User: What surface does the binder cover on its target, the UPF0386 protein HNE_3437 from Hyphomonas neptunium? Here are the sequences.

Target: MDISRAEQRILHLLAQGGRIDLVRDEAGKLTDAHCYSRDGWRYTGLDMALFRKLKRRRTIASERGQPYRITRRGLQLVRSQPDNC

Starting binder, a 93-residue minibinder: GEARRAYRLARPLFDEAERYYREGLRQELYREATAISDRLERLADSGDGPRSRAARAFISAILAEAGLSAEDWDRLDDVTPAEFLEFQRRRFR

Predicted starting complex, target first:
């Protein structure tokens, strides 16, 4: 399975200890997903379409409603890319 | 059928979400809604067994209630927590 450079960039940030926080409006509707590095820097390259794609690929997950983190599958995909050898 | 089975697998999370909703605990409700949707999506993708099929059926039913495509299950998080609780109560009570 191939991942895009945009997906790889986000998964790399998460592998370094980053997270994805969900943003909801007043009615509770999910409106955005914010990617933060381990140091708290906001990476602005994440949008909702990309967030949903990462979930669909099972490369990120949330435990008990906590911010999204990279999964073992996500780690494997990042490590299997040509740039990681 | 299969949708009700998936509801039973996630029922403790629904019970907790109902409590947060009643008590006006918005952030706790949102965290629980995320937990419910993520657990259902993980079950839906856990293989081809009866629990996975049940989770897929449940997600499809909720999406249909929300007027979304039943095939677009990564959009489950487009359903608000209040709608989610209303739909599960109506369908599974």
């Amino acid at each position: 399975m191939d991942i895009s450079r945009a997906e790889q960039r986000i998964l790399h940030l998460l592998a370094q200890g980053g997270r994805i926080d969900l943003v909801r409006d007043e009615a509770g509707k999910l409106t955005d997903a914010h990617c933060y590095s381990r140091d708290g820097w906001r990476y602005t390259g994440l949008d909702m379409a990309l967030f949903r794609k990462l979930k669909r690929r099972r490369t990120i997950a949330s435990e008990r409603g906590q911010p999204y983190r990279i999964t073992r599958r996500g780690l494997q995909l990042v490590r299997s890319q040509p740039d990681n050898c | 059928g299969e949708a009700r089975r998936a509801y039973r697998l996630a029922r403790p999370l629904f019970d907790e979400a109902e409590r947060y909703y009643r008590e006006g605990l918005r952030q706790e409700l949102y965290r629980e809604a995320t937990a419910i949707s993520d657990r259902l999506e993980r079950l839906a993708d856990s293989g081809d067994g009866p629990r996975s099929r049940a989770a897929r059926a449940f997600i499809s039913a909720i999406l249909a209630e929300a007027g979304l495509s039943a095939e677009d299950w990564d959009r489950l998080d487009d359903v608000t927590p209040a709608e989610f609780l209303e739909f599960q109560r109506r369908r599974f009570r």

Expert: It covers a strand, nearby loops and one face of a helix, a surface rich in arginine and lysine. The binder's second helix runs past target L22, R24, G65 and Y68 toward K55 and R58, while its fourth helix faces target R52 and R56. All structures and binding outcomes here are computed, not measured.

User: Is a binder with Y30F, R75Q and D78H predicted to be weaker or stronger?

Expert: Much weaker, with no reliable binding position. In the starting design, binder Y30 rests against target R24 and G28, while binder R75 and D78 both face target R52, the first as a like charge and the second in a salt bridge. Losing that bridge may outweigh any relief from repulsion, but the substitutions are not tested separately.

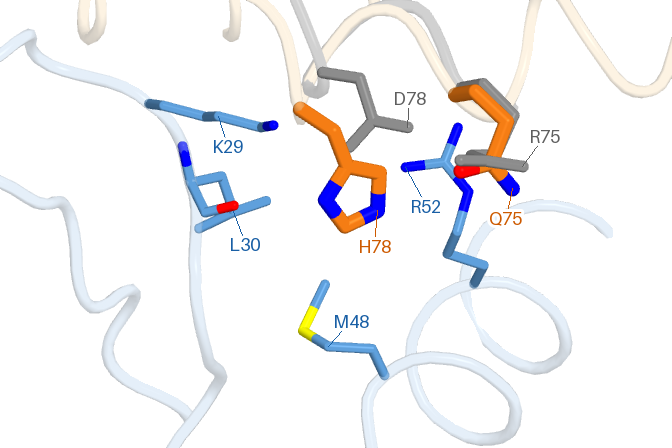
D78H and R75Q near target K29, L30, M48 and R52, with old side chains gray, new ones orange and target residues blue. In every panel, a dashed line is a polar contact in that particular model; the text counts only contacts that most of the models share.

User: Evaluate the effect of T34H, D45W and R75E on affinity.

Expert: Predicted affinity decreases sharply, and the model cannot place this variant with confidence. Binder T34 normally nestles among target L22, G65 and Y68 and hydrogen-bonds to R24, where a histidine ring may fit poorly. Tryptophan also cannot keep binder D45's salt bridge to target R58. Any benefit from an acid facing target R52 is hidden.

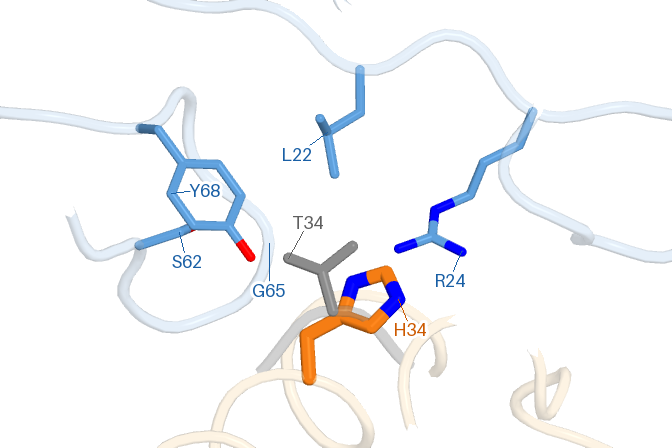
T34H among target L22, R24, S62, G65 and Y68.

User: Is the D38I, E41L, E71L variant a weaker or stronger partner?

Expert: Far weaker, it appears from the prediction, which finds no dependable complex. Binder E41 has a salt bridge to target K55, D38 grazes target A61, S62 and Y68, and E71 makes no lasting contact. Turning these acids into hydrocarbons plausibly spoils the match to a positive surface.

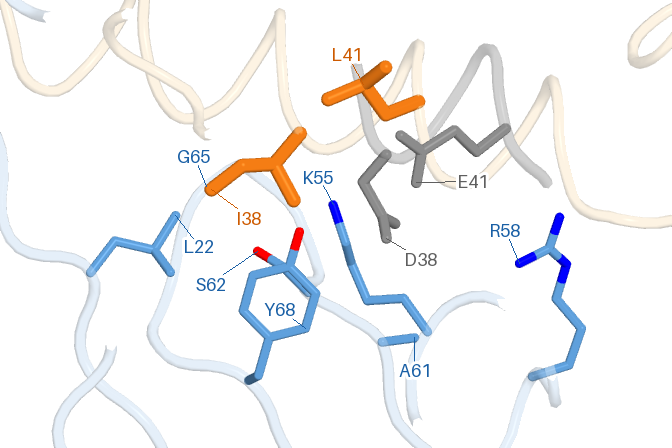
D38I and E41L, overlaid on the earlier design's pose, near target K55, R58, S62 and Y68.

User: Say we engineer in E41D, R42P and D77E. Gain, loss, or no real change?

Expert: A large predicted loss, with the binding position uncertain. The acids keep their charge but change their reach, which could disturb the salt bridges from binder E41 to target K55 and from binder D77 to target R52 and K55. Binder R42 only brushes target S62, but a proline there may distort the second helix.

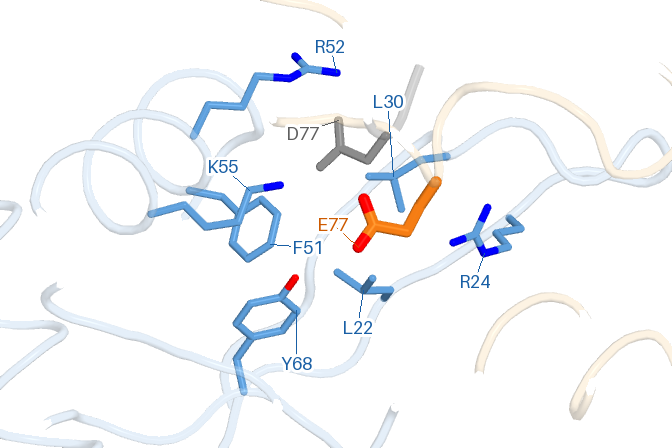
D77E near target L30, F51, R52 and K55.

User: Tag the Q88L variant as better, worse or a tie.

Expert: Better in the prediction, so it becomes the running best. Position 88, in the binder's fifth helix, has no lasting target contact with either side chain. Elsewhere, binder D38 settles against target Y68, and binder D74 gains a salt bridge to target R56. Leucine may act indirectly through the binder's fold, though the contacts do not show how.

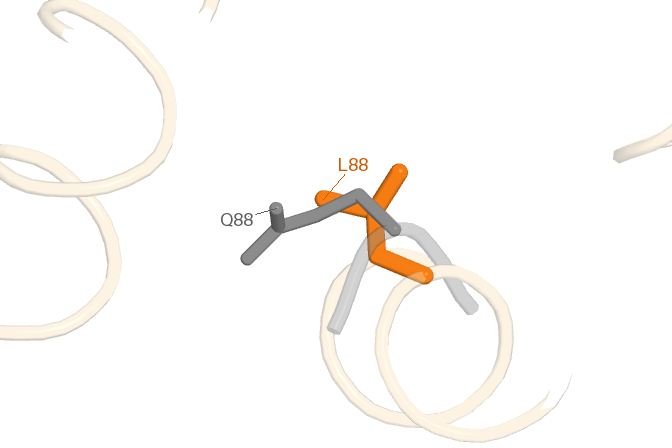
Q88L, with no target residue close enough to draw.

User: Weaker or stronger if we add Y30H, A35Q, E41L and D78E?

Expert: Much weaker by prediction, and no trustworthy complex emerges. The substitutions alter binder Y30 against target R24 and G28, enlarge binder A35 beside target R64, and remove binder E41's salt bridge to target K55. D78E keeps a negative charge facing target R52. Their separate effects are unknown.

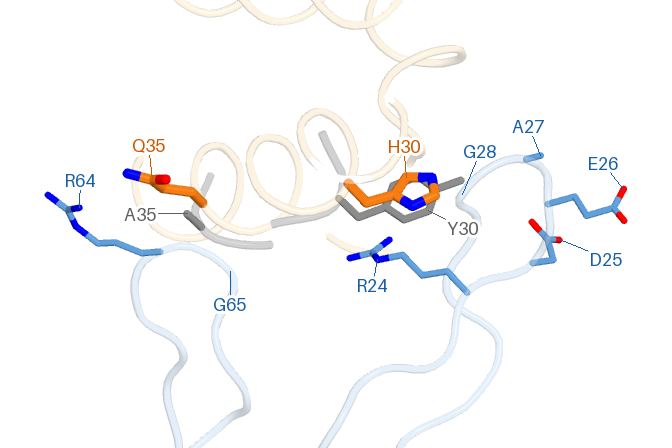
Y30H and A35Q near target R24, G28, R64 and G65.

User: How do E32I, T34I, R42E and D78E affect affinity?

Expert: Computed affinity increases, and this variant becomes the running best. Binder I34 gives up threonine's hydrogen bond to target R24 but still sits against target L22, G65 and Y68, a setting that plausibly suits a branched hydrocarbon. Binder E42 trades arginine's side-on contact with target R58 for a hydrogen bond involving the backbone. Binder E78 keeps the salt bridge to target R52 but loses a hydrogen bond to K29, and position 32 stays off the interface.

Binder D38 also gains a salt bridge to target K55, and binder R75 no longer crowds target R52. The credit belongs to the set.

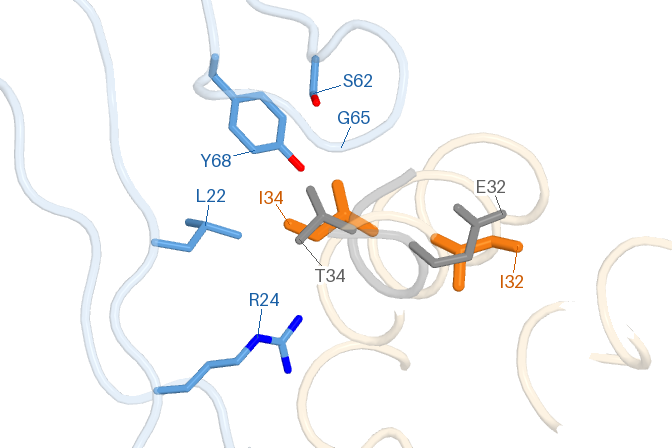
T34I and E32I, with target L22, R24, S62, G65 and Y68.

User: Does the I34E, D38N, E41Q, E42A variant make a weaker or stronger partner?

Expert: A far weaker one, the prediction suggests. Binder E34 keeps isoleucine's neighbors and adds salt bridges to target R24 and K55 and a hydrogen bond to Y68. However, binder N38 offers target K55 only a hydrogen bond in place of a salt bridge, and Q41 and A42 lose their holds on target K55 and R58. The new bridges may not repay those losses and the cost of partly burying a charge.

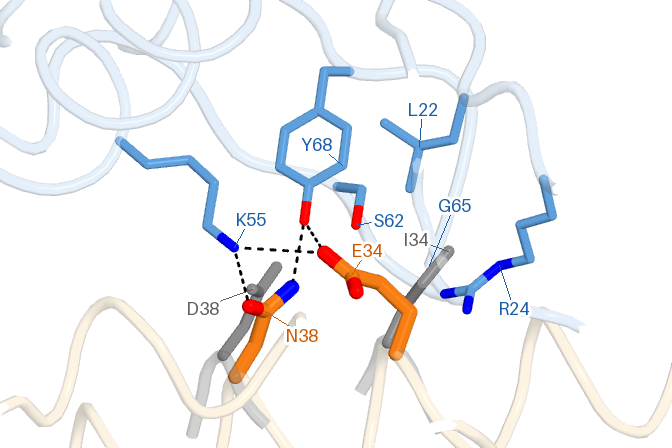
I34E and D38N near target L22, R24, K55 and Y68.

User: Suppose we introduce A3E. Gain, loss, or no real change?

Expert: A predicted loss. Position 3, in the binder's first helix, has no steady contact with the target before or after. Binder D74 gains contact with target R52, and binder E42 loses its hydrogen bond to target R58, but these shifts do not clearly explain the result.

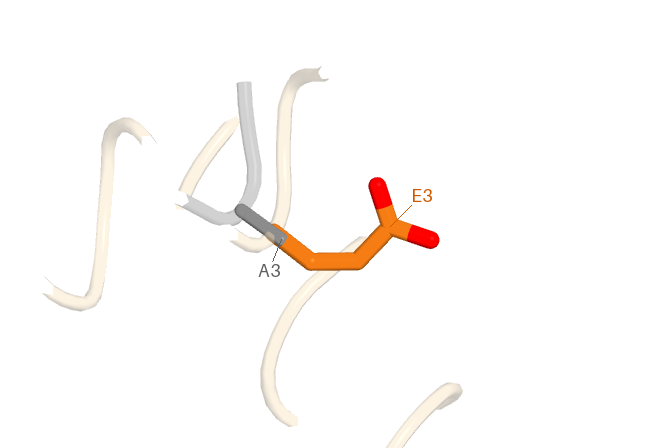
A3E, with no target residue near enough to show.

User: Better, worse or a tie for R26E, R39E and T80S?

Expert: Far worse, as modelled. Binder R26 donates a hydrogen bond to the backbone of target E26, which glutamate cannot do. Binder S80, lacking threonine's methyl group, still touches target K29 but loses G28. Position 39 stays out of contact, and binder R75 again approaches target R52. A looser grip on the loop is a plausible cause, despite a new salt bridge from binder E16 to target R64.

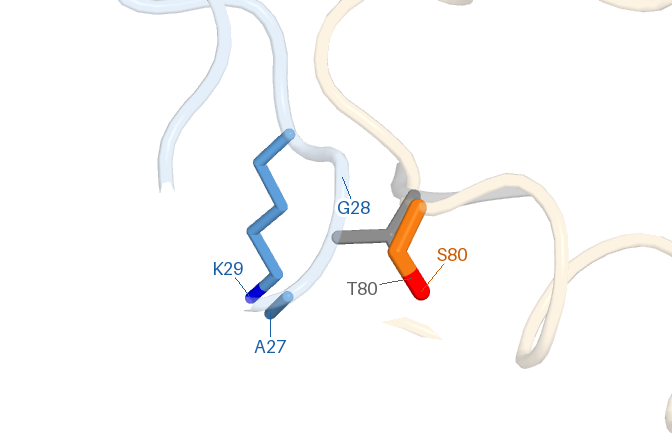
T80S beside target A27, G28 and K29.

User: Is the binder weaker or stronger with I34Y, D45E and D74K?

Expert: Predicted to be much weaker, with no convincing binding position. Tyrosine may be too large for the space binder I34 fills by target L22, G65 and Y68. D45E lengthens the acid paired with target R58, and D74K turns the partner of target R56 into a like charge.

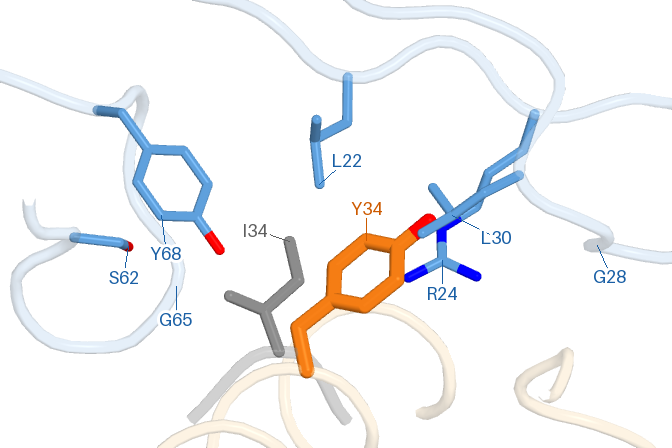
I34Y, overlaid on the earlier design's pose, near target L22, R24, G65 and Y68.

User: Evaluate the effect of R31Y on affinity.

Expert: Modelled affinity decreases greatly, and here a single substitution is responsible. Tyrosine lies against target G65 just as arginine does. Binder E42 loses its hydrogen bond to target R58, and binder R75 and E78 edge closer to target R52. A rigid ring may suit this loop less than a flexible chain, but the contacts do not account for so large a drop.

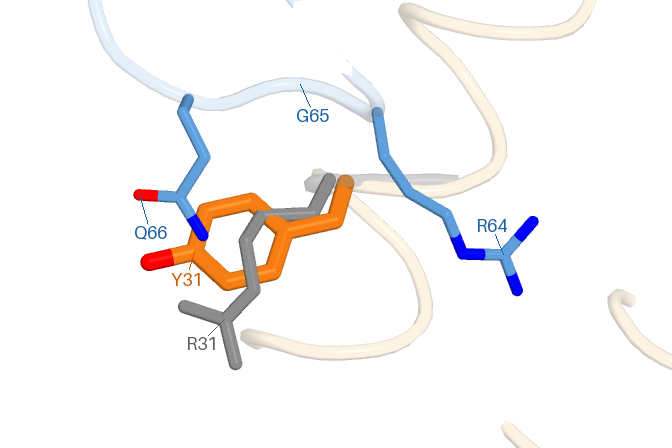
R31Y beside target R64, G65 and Q66.

User: Is the Y30F, E41K, P81M variant a weaker or stronger partner?

Expert: Far weaker, it appears, since the model settles on no reliable complex. E41K puts a positive charge where the binder pairs with target K55, which probably causes repulsion. Y30F removes a hydroxyl beside target R24 and G28, and P81M replaces a rigid residue that skims those same target residues.

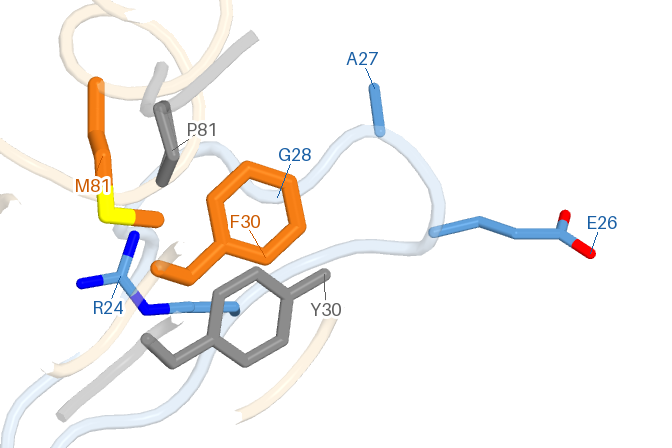
Y30F and P81M, overlaid on the earlier design's pose, near target R24, E26, A27 and G28.

User: Say we make R26S, I34W, D74E and E78T. Gain, loss, or no real change?

Expert: A large computed loss, leaving the binder's placement unresolved. Serine is probably too short to reach the backbone of target E26, and tryptophan may overfill the space by target L22, G65 and Y68. Threonine cannot keep the salt bridge to target R52, while D74E lengthens the acid facing target R56.

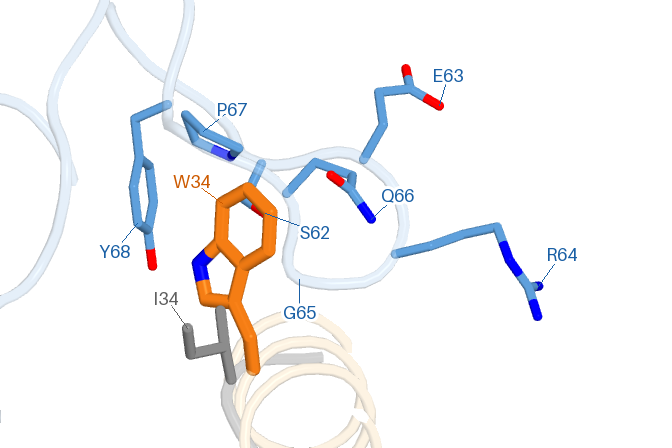
I34W, overlaid on the earlier design's pose, near target S62, R64, G65 and Y68.

User: Tag the A10L, S37T, E41Q variant as better, worse or a tie.

Expert: Better by prediction, and it becomes the running best. Binder Q41 hydrogen-bonds to target K55 in place of a salt bridge, T37 comes into light contact with that lysine, and position 10 stays away from the target. Binder D74 gains a backbone hydrogen bond with target R52.

E41Q also appears in the much weaker variant carrying D38N, so perhaps glutamine suffices while binder D38 supplies the charge. Binder E42 loses its hydrogen bond to target R58 here too, so that loss alone is unlikely to explain the A3E and R31Y results.

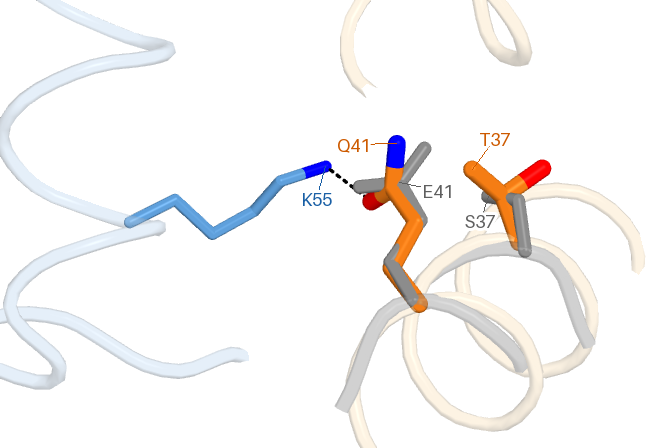
E41Q and S37T beside target K55.

User: Weaker or stronger with Y30F, D38F and W73F?

Expert: Much weaker in the prediction, with no credible complex. Phenylalanine can keep neither binder D38's salt bridge to target K55 nor its hydrogen bond to target Y68. Y30F again alters the ring beside target R24 and G28. Binder W73 has no steady target contact in the running best, though it could matter to the fold.

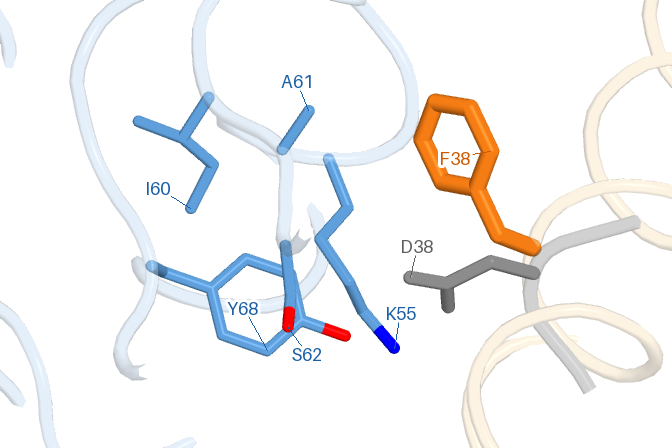
D38F near target K55, I60, A61, S62 and Y68.

User: Which design is best overall?

Expert: The one carrying A10L, E32I, T34I, S37T, E41Q, R42E, D78E and Q88L. It is predicted to bind far better than the starting design, with a confidently modelled interface.

Its sequence: GEARRAYRLLRPLFDEAERYYREGLRQELYRIAIAITDRLQELADSGDGPRSRAARAFISAILAEAGLSAEDWDRLDEVTPAEFLEFLRRRFR

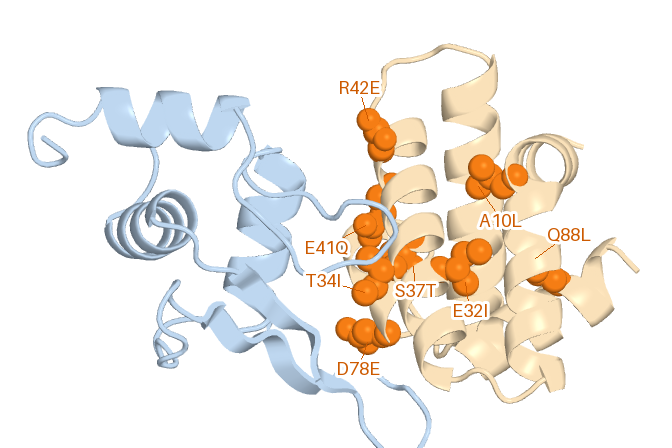
The final complex, with the target pale blue, the binder pale orange and side chains that differ from the start as orange spheres.

User: What does this target want from a binder?

Expert: The predictions favor acids facing its positive residues: binder D38 for target K55, D45 for R58, D74 for R56, and D77 and E78 for R52. Binder position 41 can be a neutral hydrogen-bonding glutamine, at least with D38 present. At binder position 34, they favor a modest, branched side chain such as isoleucine against target L22, G65 and Y68. Along the target's loops, the best design keeps binder R26 for the backbone of E26, Y30, T80 and P81 around G28, and R31 against G65.

The predictions argue most directly against tyrosine at binder position 31 and, less strongly, glutamate at 3. They also disfavor variants with rings or an acid at 34, hydrophobic residues at 38 or 41, lysine at 41 or 74, proline at 42, or a replacement for Y30, although those substitutions are only seen in combination.